Client: A leucine at the end of a helix stands out at this site on the target, an ARID domain-containing protein. I have a 73-residue minibinder for it.

Target: MELERKKTATELVCEDEQRFWASLRHFYGQGKSSSEPWQARPGTRWQAGSKRVNVHTLFVEIVTRGGFDEASKDKKNWWEAGHIAGVTPGLAGTLSYQVKQLYAERLLDFEYYLLLIPPSEIPSESEARTANAALPKIRQSRKRKRPAESQS

Starting design: MKLTKKQKKFLKELFKQNPLDNPVKIARLAVIILVLNGKDSPEIEKLSDAEFFKKHRGFLRDFVKIYKEVKKQ

Predicted complex (target, then binder):
Amino acid sequence: MELERKKTATELVCEDEQRFWASLRHFYGQGKSSSEPWQARPGTRWQAGSKRVNVHTLFVEIVTRGGFDEASKDKKNWWEAGHIAGVTPGLAGTLSYQVKQLYAERLLDFEYYLLLIPPSEIPSESEARTANAALPKIRQSRKRKRPAESQS
Amino acid sequence: MKLTKKQKKFLKELFKQNPLDNPVKIARLAVIILVLNGKDSPEIEKLSDAEFFKKHRGFLRDFVKIYKEVKKQ
Repeated sequence: MELERKKTATELVCEDEQRFWASLRHFYGQGKSSSEPWQARPGTRWQAGSKRVNVHTLFVEIVTRGGFDEASKDKKNWWEAGHIAGVTPGLAGTLSYQVKQLYAERLLDFEYYLLLIPPSEIPSESEARTANAALPKIRQSRKRKRPAESQS
Repeated sequence: MKLTKKQKKFLKELFKQNPLDNPVKIARLAVIILVLNGKDSPEIEKLSDAEFFKKHRGFLRDFVKIYKEVKKQ
């Protein structure tokens, strides 16, 4: 019990994907920016170029490598982090850049924010799990789909 | 955006004089003083944390490094 009280906010979200997503949504959404870009629950992948990356895995890999600034000292870090986050090998030449750009756009500010908040600002495992479970599914039925433009 | 030696010294002193548990509030004050040259801006106070961090990303990169140095002491 006492040992866990010394963990930083960053460590807490790295250890627990539930706490990561709940905290990330809180940081960006302030509850609910209604036009959310982030239908985010554990396991969510985001697009990096033509590839999809597991977001939490990418964050953990970069933070473990010292954060954005340290990881950026060697392009190999971005290539390796992208591979670990589920991007299949194949188009290695541009992978590191696209993964780095995704991180810079969507995760970097959160990385800095976590360094400045106490661990008490991170919801508990149970609070995060409840918040994540309460997420509405993508609005397939809440509002009749917009006039057929997205019909494939 | 690189902080000068004087600005780094100022930030370290600011943390010492304000032992609050809310370093994000200190960061907003530091932007007003060091980036906006003391000009209070209603927009900076109305920004969400995410908007503030996005707008001042370069400053905050140096700010978090200094904060970590101070907390190690």

How do they meet?

Consultant: All the structures and binding effects here are computed predictions, not measurements. That leucine, target Leu116, forms a hydrophobic patch with Phe27, Tyr112, Tyr113 and Leu115, bordered by the acidic Asp69 and Asp109. The binder covers it mainly with helix 4, helped by helix 2.

Client: For the first round, is p.Asp49Glu + p.Phe63Ser a stronger binder, a weaker one, or no different?

Consultant: A far weaker one, by prediction. In helix 4, Asp49 originally rests on target Phe27 and Tyr113, and binder Phe63 on target Leu116. The variant has no reliable placement. Losing the hydrophobic ring may matter, but this round cannot separate the edits.

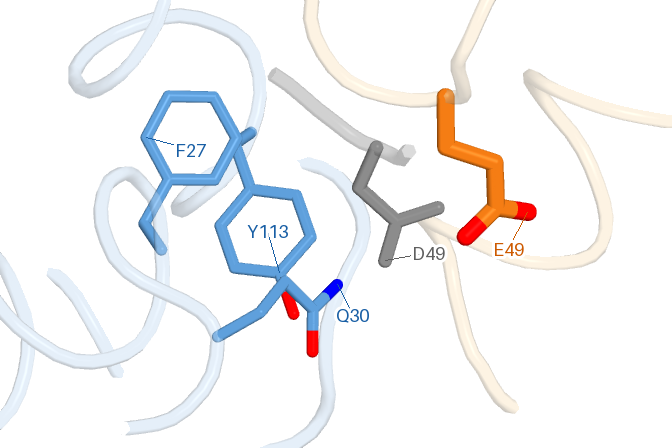
The edit p.Asp49Glu is overlaid on the earlier pose, old side chain gray and new orange, with target Phe27, Gln30 and Tyr113 blue. Throughout, dashed lines are the polar contacts of just the one model drawn; the text counts only contacts that most of the models share.

Client: After p.Phe53Ile + p.Arg57Lys, does binding go down?

Consultant: Yes, predicted binding goes down. Both sit in helix 4. Isoleucine keeps the ring's contacts with target Tyr112, Tyr113 and Leu116 but misses Phe27 and Asp109. Lysine retains the salt bridge to target Asp109 but leaves Leu108. Elsewhere, hydrogen bonds appear and some packing disappears, so the cause is uncertain.

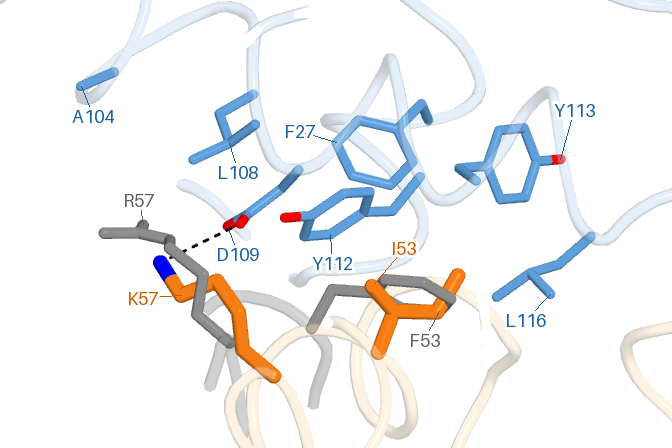
The edits p.Phe53Ile + p.Arg57Lys appear with target Phe27, Leu108, Asp109, Tyr112, Tyr113 and Leu116.

Client: Is binding impaired by p.Phe53Asn?

Consultant: Yes, severely impaired in the prediction. Binder Phe53 spans the aromatic patch, whereas the asparagine variant finds no convincing pose. A small polar amide probably covers that surface poorly.

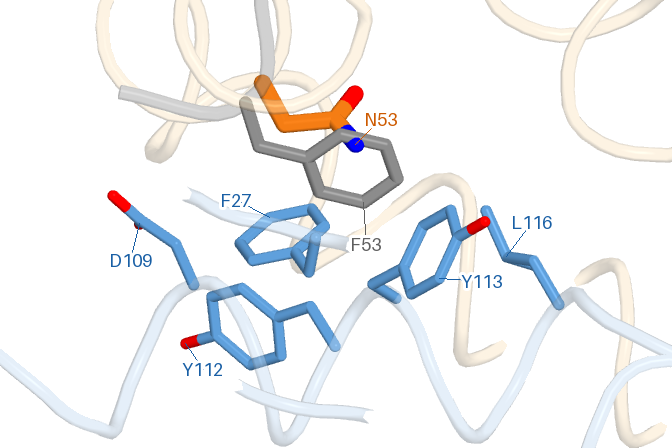
The edit p.Phe53Asn is overlaid on the earlier pose beside target Phe27, Tyr112, Tyr113 and Leu116.

Client: Does p.Arg61Met weaken the interaction?

Consultant: Yes, it weakens the modelled interaction. This helix 4 arginine lies against target Tyr112 and forms a salt bridge with Asp69. Uncharged methionine keeps only the tyrosine contact, suggesting that the charge pair matters.

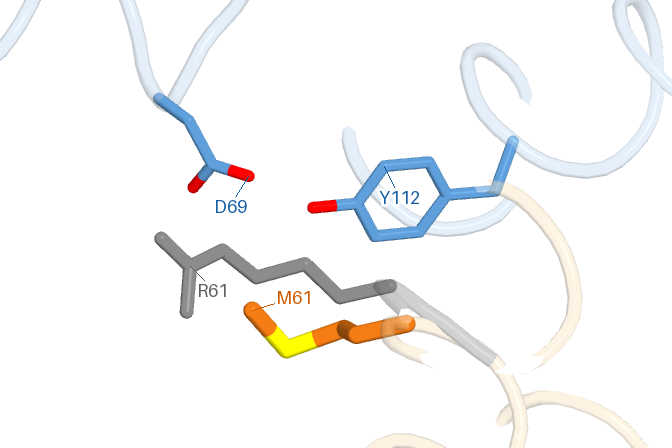
The edit p.Arg61Met appears with target Asp69 and Tyr112.

Client: What consequence does p.Tyr67Met have?

Consultant: Predicted binding becomes weaker. Either side chain reaches target Leu116 from helix 4, though binder Arg57 loses touch with target Leu108. A rigid ring may cover Leu116 better than a flexible chain, but the contacts do not settle it.

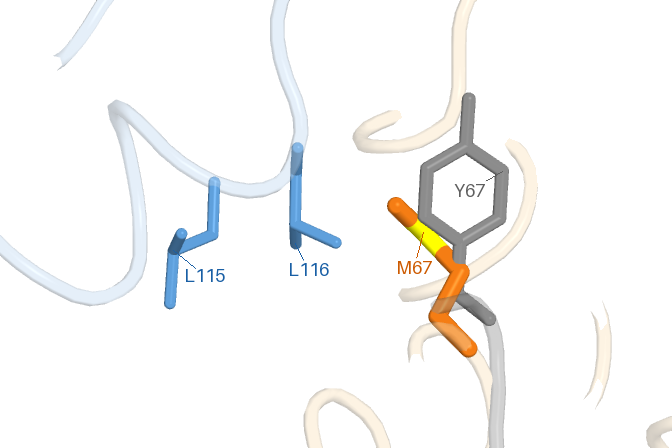
The edit p.Tyr67Met appears with target Leu115 and Leu116.

Client: How would you sort p.Ala50Leu + p.Phe63Asn: stronger, weaker or unchanged?

Consultant: Much weaker, as computed. Ala50 in helix 4 nestles against target Phe27 and Tyr28, and the variant has no dependable pose. Leucine might crowd those rings, or asparagine might be too polar for target Leu116, or both.

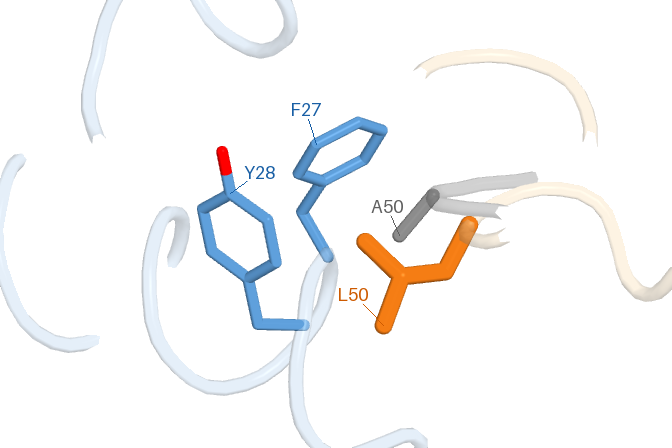
The edit p.Ala50Leu is overlaid on the earlier pose beside target Phe27 and Tyr28.

Client: Does binding drop after p.Asp49Val?

Consultant: Yes, it is predicted to drop. Valine keeps aspartate's contacts with target Phe27 and Tyr113 and adds Gln30, so lost packing is no explanation. This position may prefer a polar side chain.

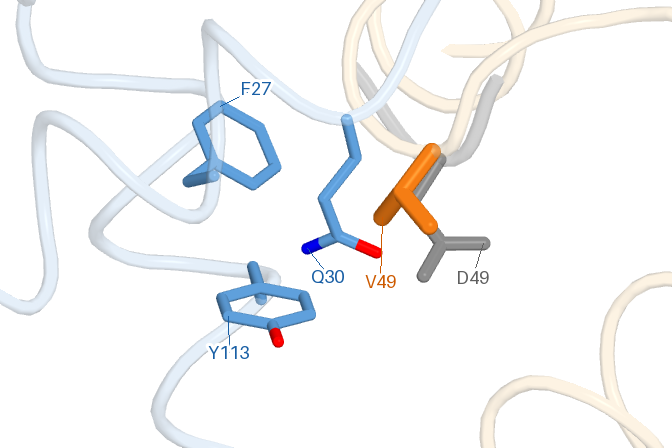
The edit p.Asp49Val appears with target Phe27, Gln30 and Tyr113.

Client: Does p.Asp21Tyr + p.Phe53Val impair binding?

Consultant: No, predicted binding is preserved. Binder position 21, in a loop, makes no lasting contact either way. Valine retains only target Asp109 and Tyr113 from the ring's partners. New contacts may compensate: binder Val24 forms a backbone hydrogen bond with target Leu116, binder Leu60 meets that leucine, and binder Lys65 meets target Asp69. The starting sequence remains the working design.

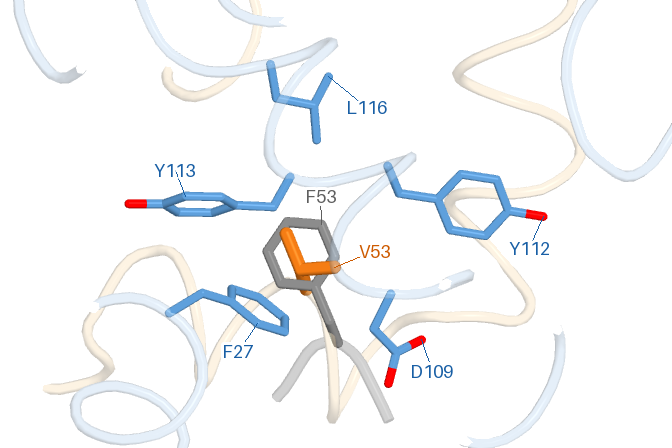
The edit p.Phe53Val appears with target Phe27, Asp109, Tyr112, Tyr113 and Leu116.

Client: Is the interaction weakened by p.Phe63Asn + p.Val64Asn?

Consultant: Yes, the expected weakening is large. These helix 4 neighbours both touch target Leu116, with the valine also covering Tyr112 and Leu115. The variant cannot be placed reliably, plausibly because amides are costly to bury against hydrophobic side chains.

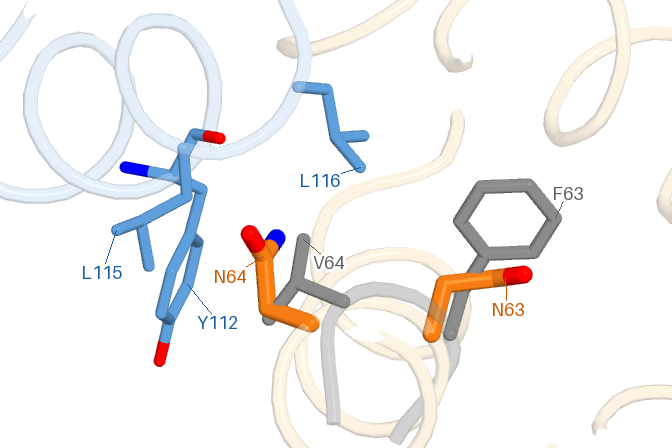
The edits p.Phe63Asn + p.Val64Asn are overlaid on the earlier pose beside target Tyr112, Leu115 and Leu116.

Client: What does p.Phe63Gln do to binding?

Consultant: Modelled binding becomes far weaker. Replacing only the ring on target Leu116 is enough to leave the pose uncertain. A need for hydrophobic cover there would also fit the serine and asparagine rounds.

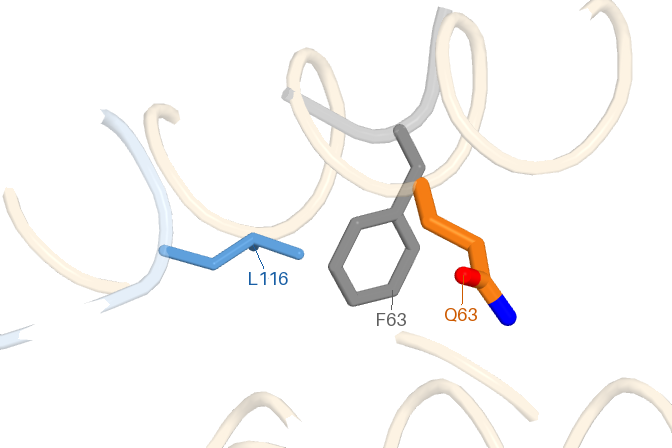
The edit p.Phe63Gln is overlaid on the earlier pose beside target Leu116.

Client: Stronger, weaker or no change for p.Leu60Ile?

Consultant: Stronger, by prediction. Leu60 in helix 4 has no steady partner, while isoleucine reaches target Tyr112. Branching nearer the backbone probably brings its carbons against that ring. Although binder Arg57 slips off target Leu108, this edit joins the working design.

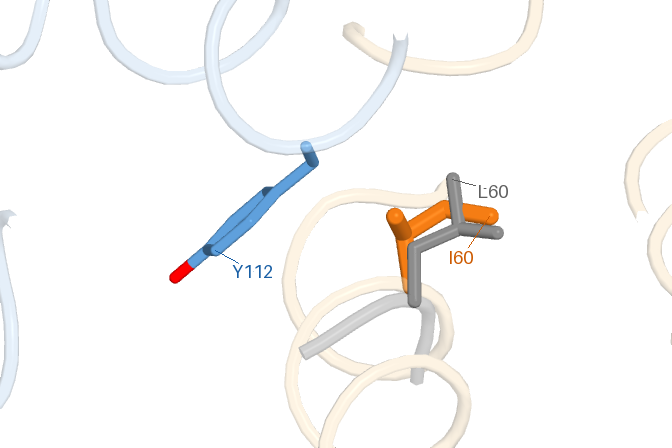
The edit p.Leu60Ile appears with target Tyr112.

Client: From that new working design, does binding go down after p.Tyr67Phe?

Consultant: No, computed binding stays level. Both rings lie on target Leu116, suggesting that the hydroxyl contributes little. The working design keeps tyrosine.

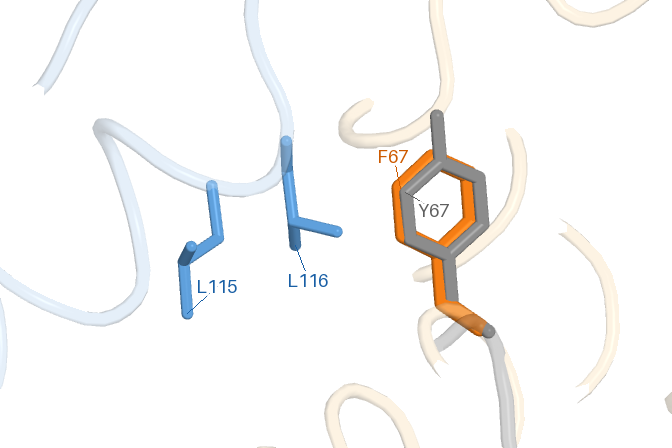
The edit p.Tyr67Phe appears with target Leu115 and Leu116.

Client: Is binding impaired by p.Asp49Asn + p.Val64Ile?

Consultant: No, it is predicted to be preserved. Asparagine, similar in size to aspartate, still meets target Phe27 and Tyr113, and isoleucine keeps valine's partners. Binder Arg61 loses packing against target Asp69, as does binder Lys68 against target Leu115. The pair is not carried forward.

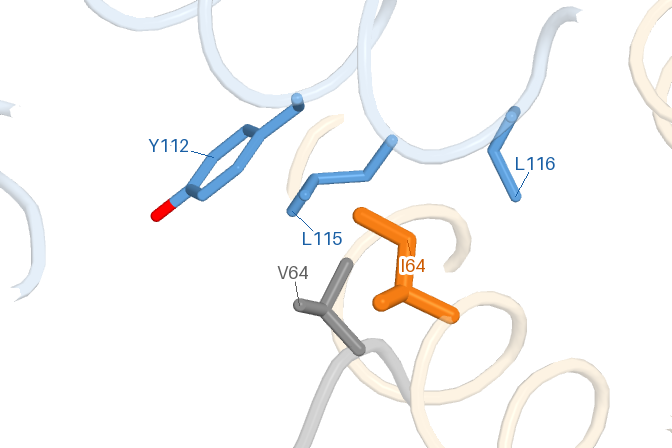
The edit p.Val64Ile appears with target Tyr112, Leu115 and Leu116.

Client: Does p.Lys46Ser weaken the interaction?

Consultant: No, the modelled interaction is essentially unaffected. Neither residue holds a target contact from this helix 3 position, so the charge seems dispensable. Lysine stays.

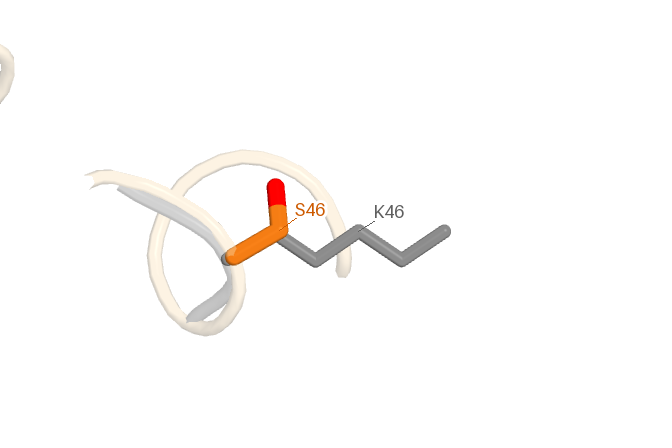
The edit p.Lys46Ser is shown with no target residue close enough to draw.

Client: What follows from p.Lys5Glu?

Consultant: Predicted binding is about unchanged. This helix 1 position is clear of the target before and after, probably explaining why reversing its charge matters little. The edit is left out.

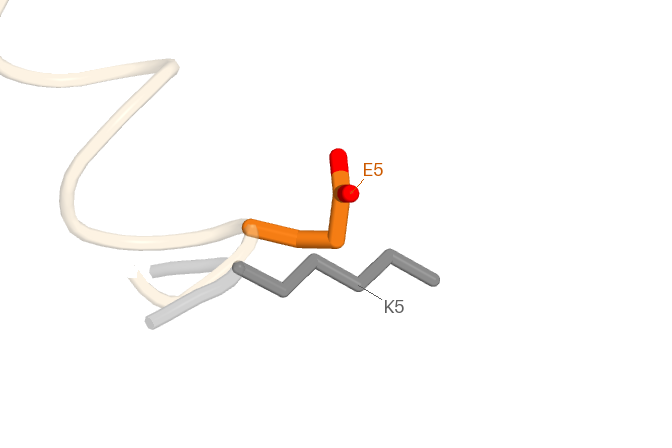
The edit p.Lys5Glu is shown with no target residue nearby.

Client: Where does p.Val64Ile + p.Ile66Val fall: stronger, weaker or unchanged?

Consultant: Stronger in the prediction, and both edits enter the working design. Binder Ile64 covers target Tyr112, Leu115 and Leu116 just as valine does, perhaps more snugly with its extra carbon. Position 66, also in helix 4, has no lasting target contact either way. Neither edit earns sole credit, especially as Ile64 brings no gain when paired with Asn49.

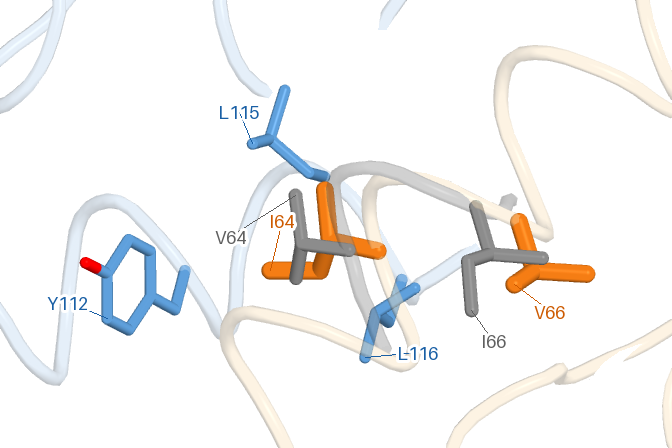
The edits p.Val64Ile + p.Ile66Val appear with target Tyr112, Leu115 and Leu116.

Client: Does binding fall after p.Leu36Asn?

Consultant: No, expected binding stays level. Neither side chain at this helix 2 position engages the target, which may be why polarity is tolerated. Leucine stays.

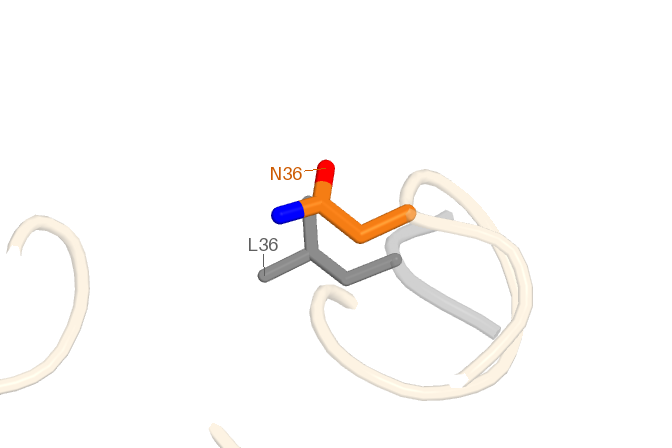
The edit p.Leu36Asn is shown without any nearby target residue.

Client: Does p.Gln7Glu + p.Pro23Ala impair binding?

Consultant: No, computed binding is preserved. Position 7 in helix 1 stays out of contact. In helix 2, alanine keeps proline's packing against target Leu116 and adds a backbone hydrogen bond to it, possibly using the amide hydrogen that proline lacks. With no clear gain, neither edit is kept.

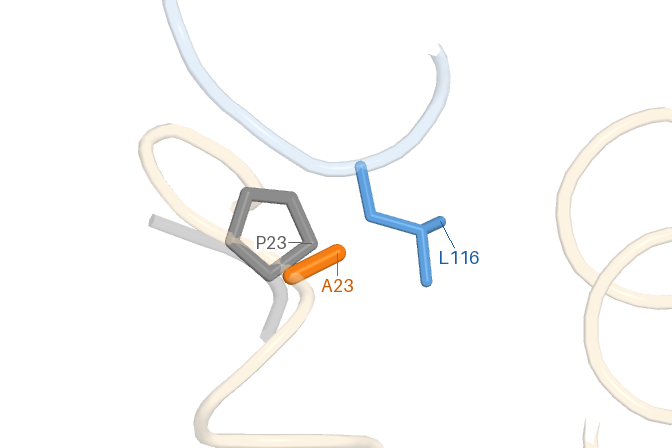
The edit p.Pro23Ala appears with target Leu116.

Client: Which design comes out best overall?

Consultant: The one carrying p.Leu60Ile + p.Val64Ile + p.Ile66Val. It is predicted to bind better than the start, with a confidently modelled interface.

Final design: MKLTKKQKKFLKELFKQNPLDNPVKIARLAVIILVLNGKDSPEIEKLSDAEFFKKHRGFIRDFIKVYKEVKKQ

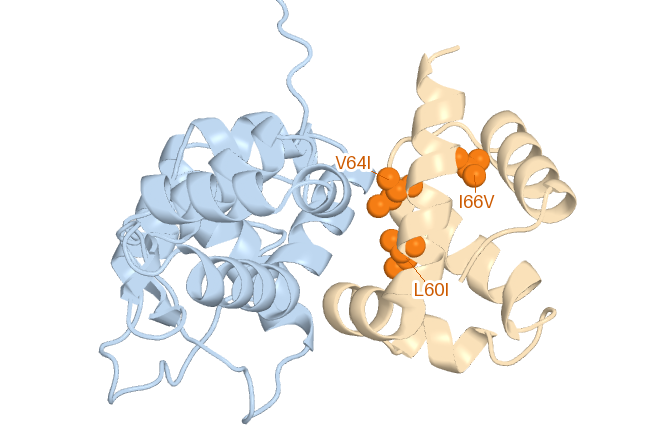
The final complex shows the target pale blue and the binder pale orange, with side chains that differ from the start as orange spheres.

Client: So what does this target want from a binder?

Consultant: The predictions favor a hydrophobic helix face over target Tyr112, Tyr113, Leu115 and Leu116. The binder supplies Phe53, Ile60, Phe63, Ile64 (alongside Val66) and an aromatic ring at 67, supported by Pro23 and Val24. At the border, they favor positive charges at binder 57 and 61, facing target Asp109 and Asp69 respectively. Near target Phe27, they favor a short polar residue at binder 49 and, tentatively, a small one at 50.

They argue most against polar replacements at binder 53 and 63, and also against methionine at 61 or 67 and valine at 49. Valine at 53 is tolerated together with Tyr21, and added contacts alone do not guarantee better predicted binding.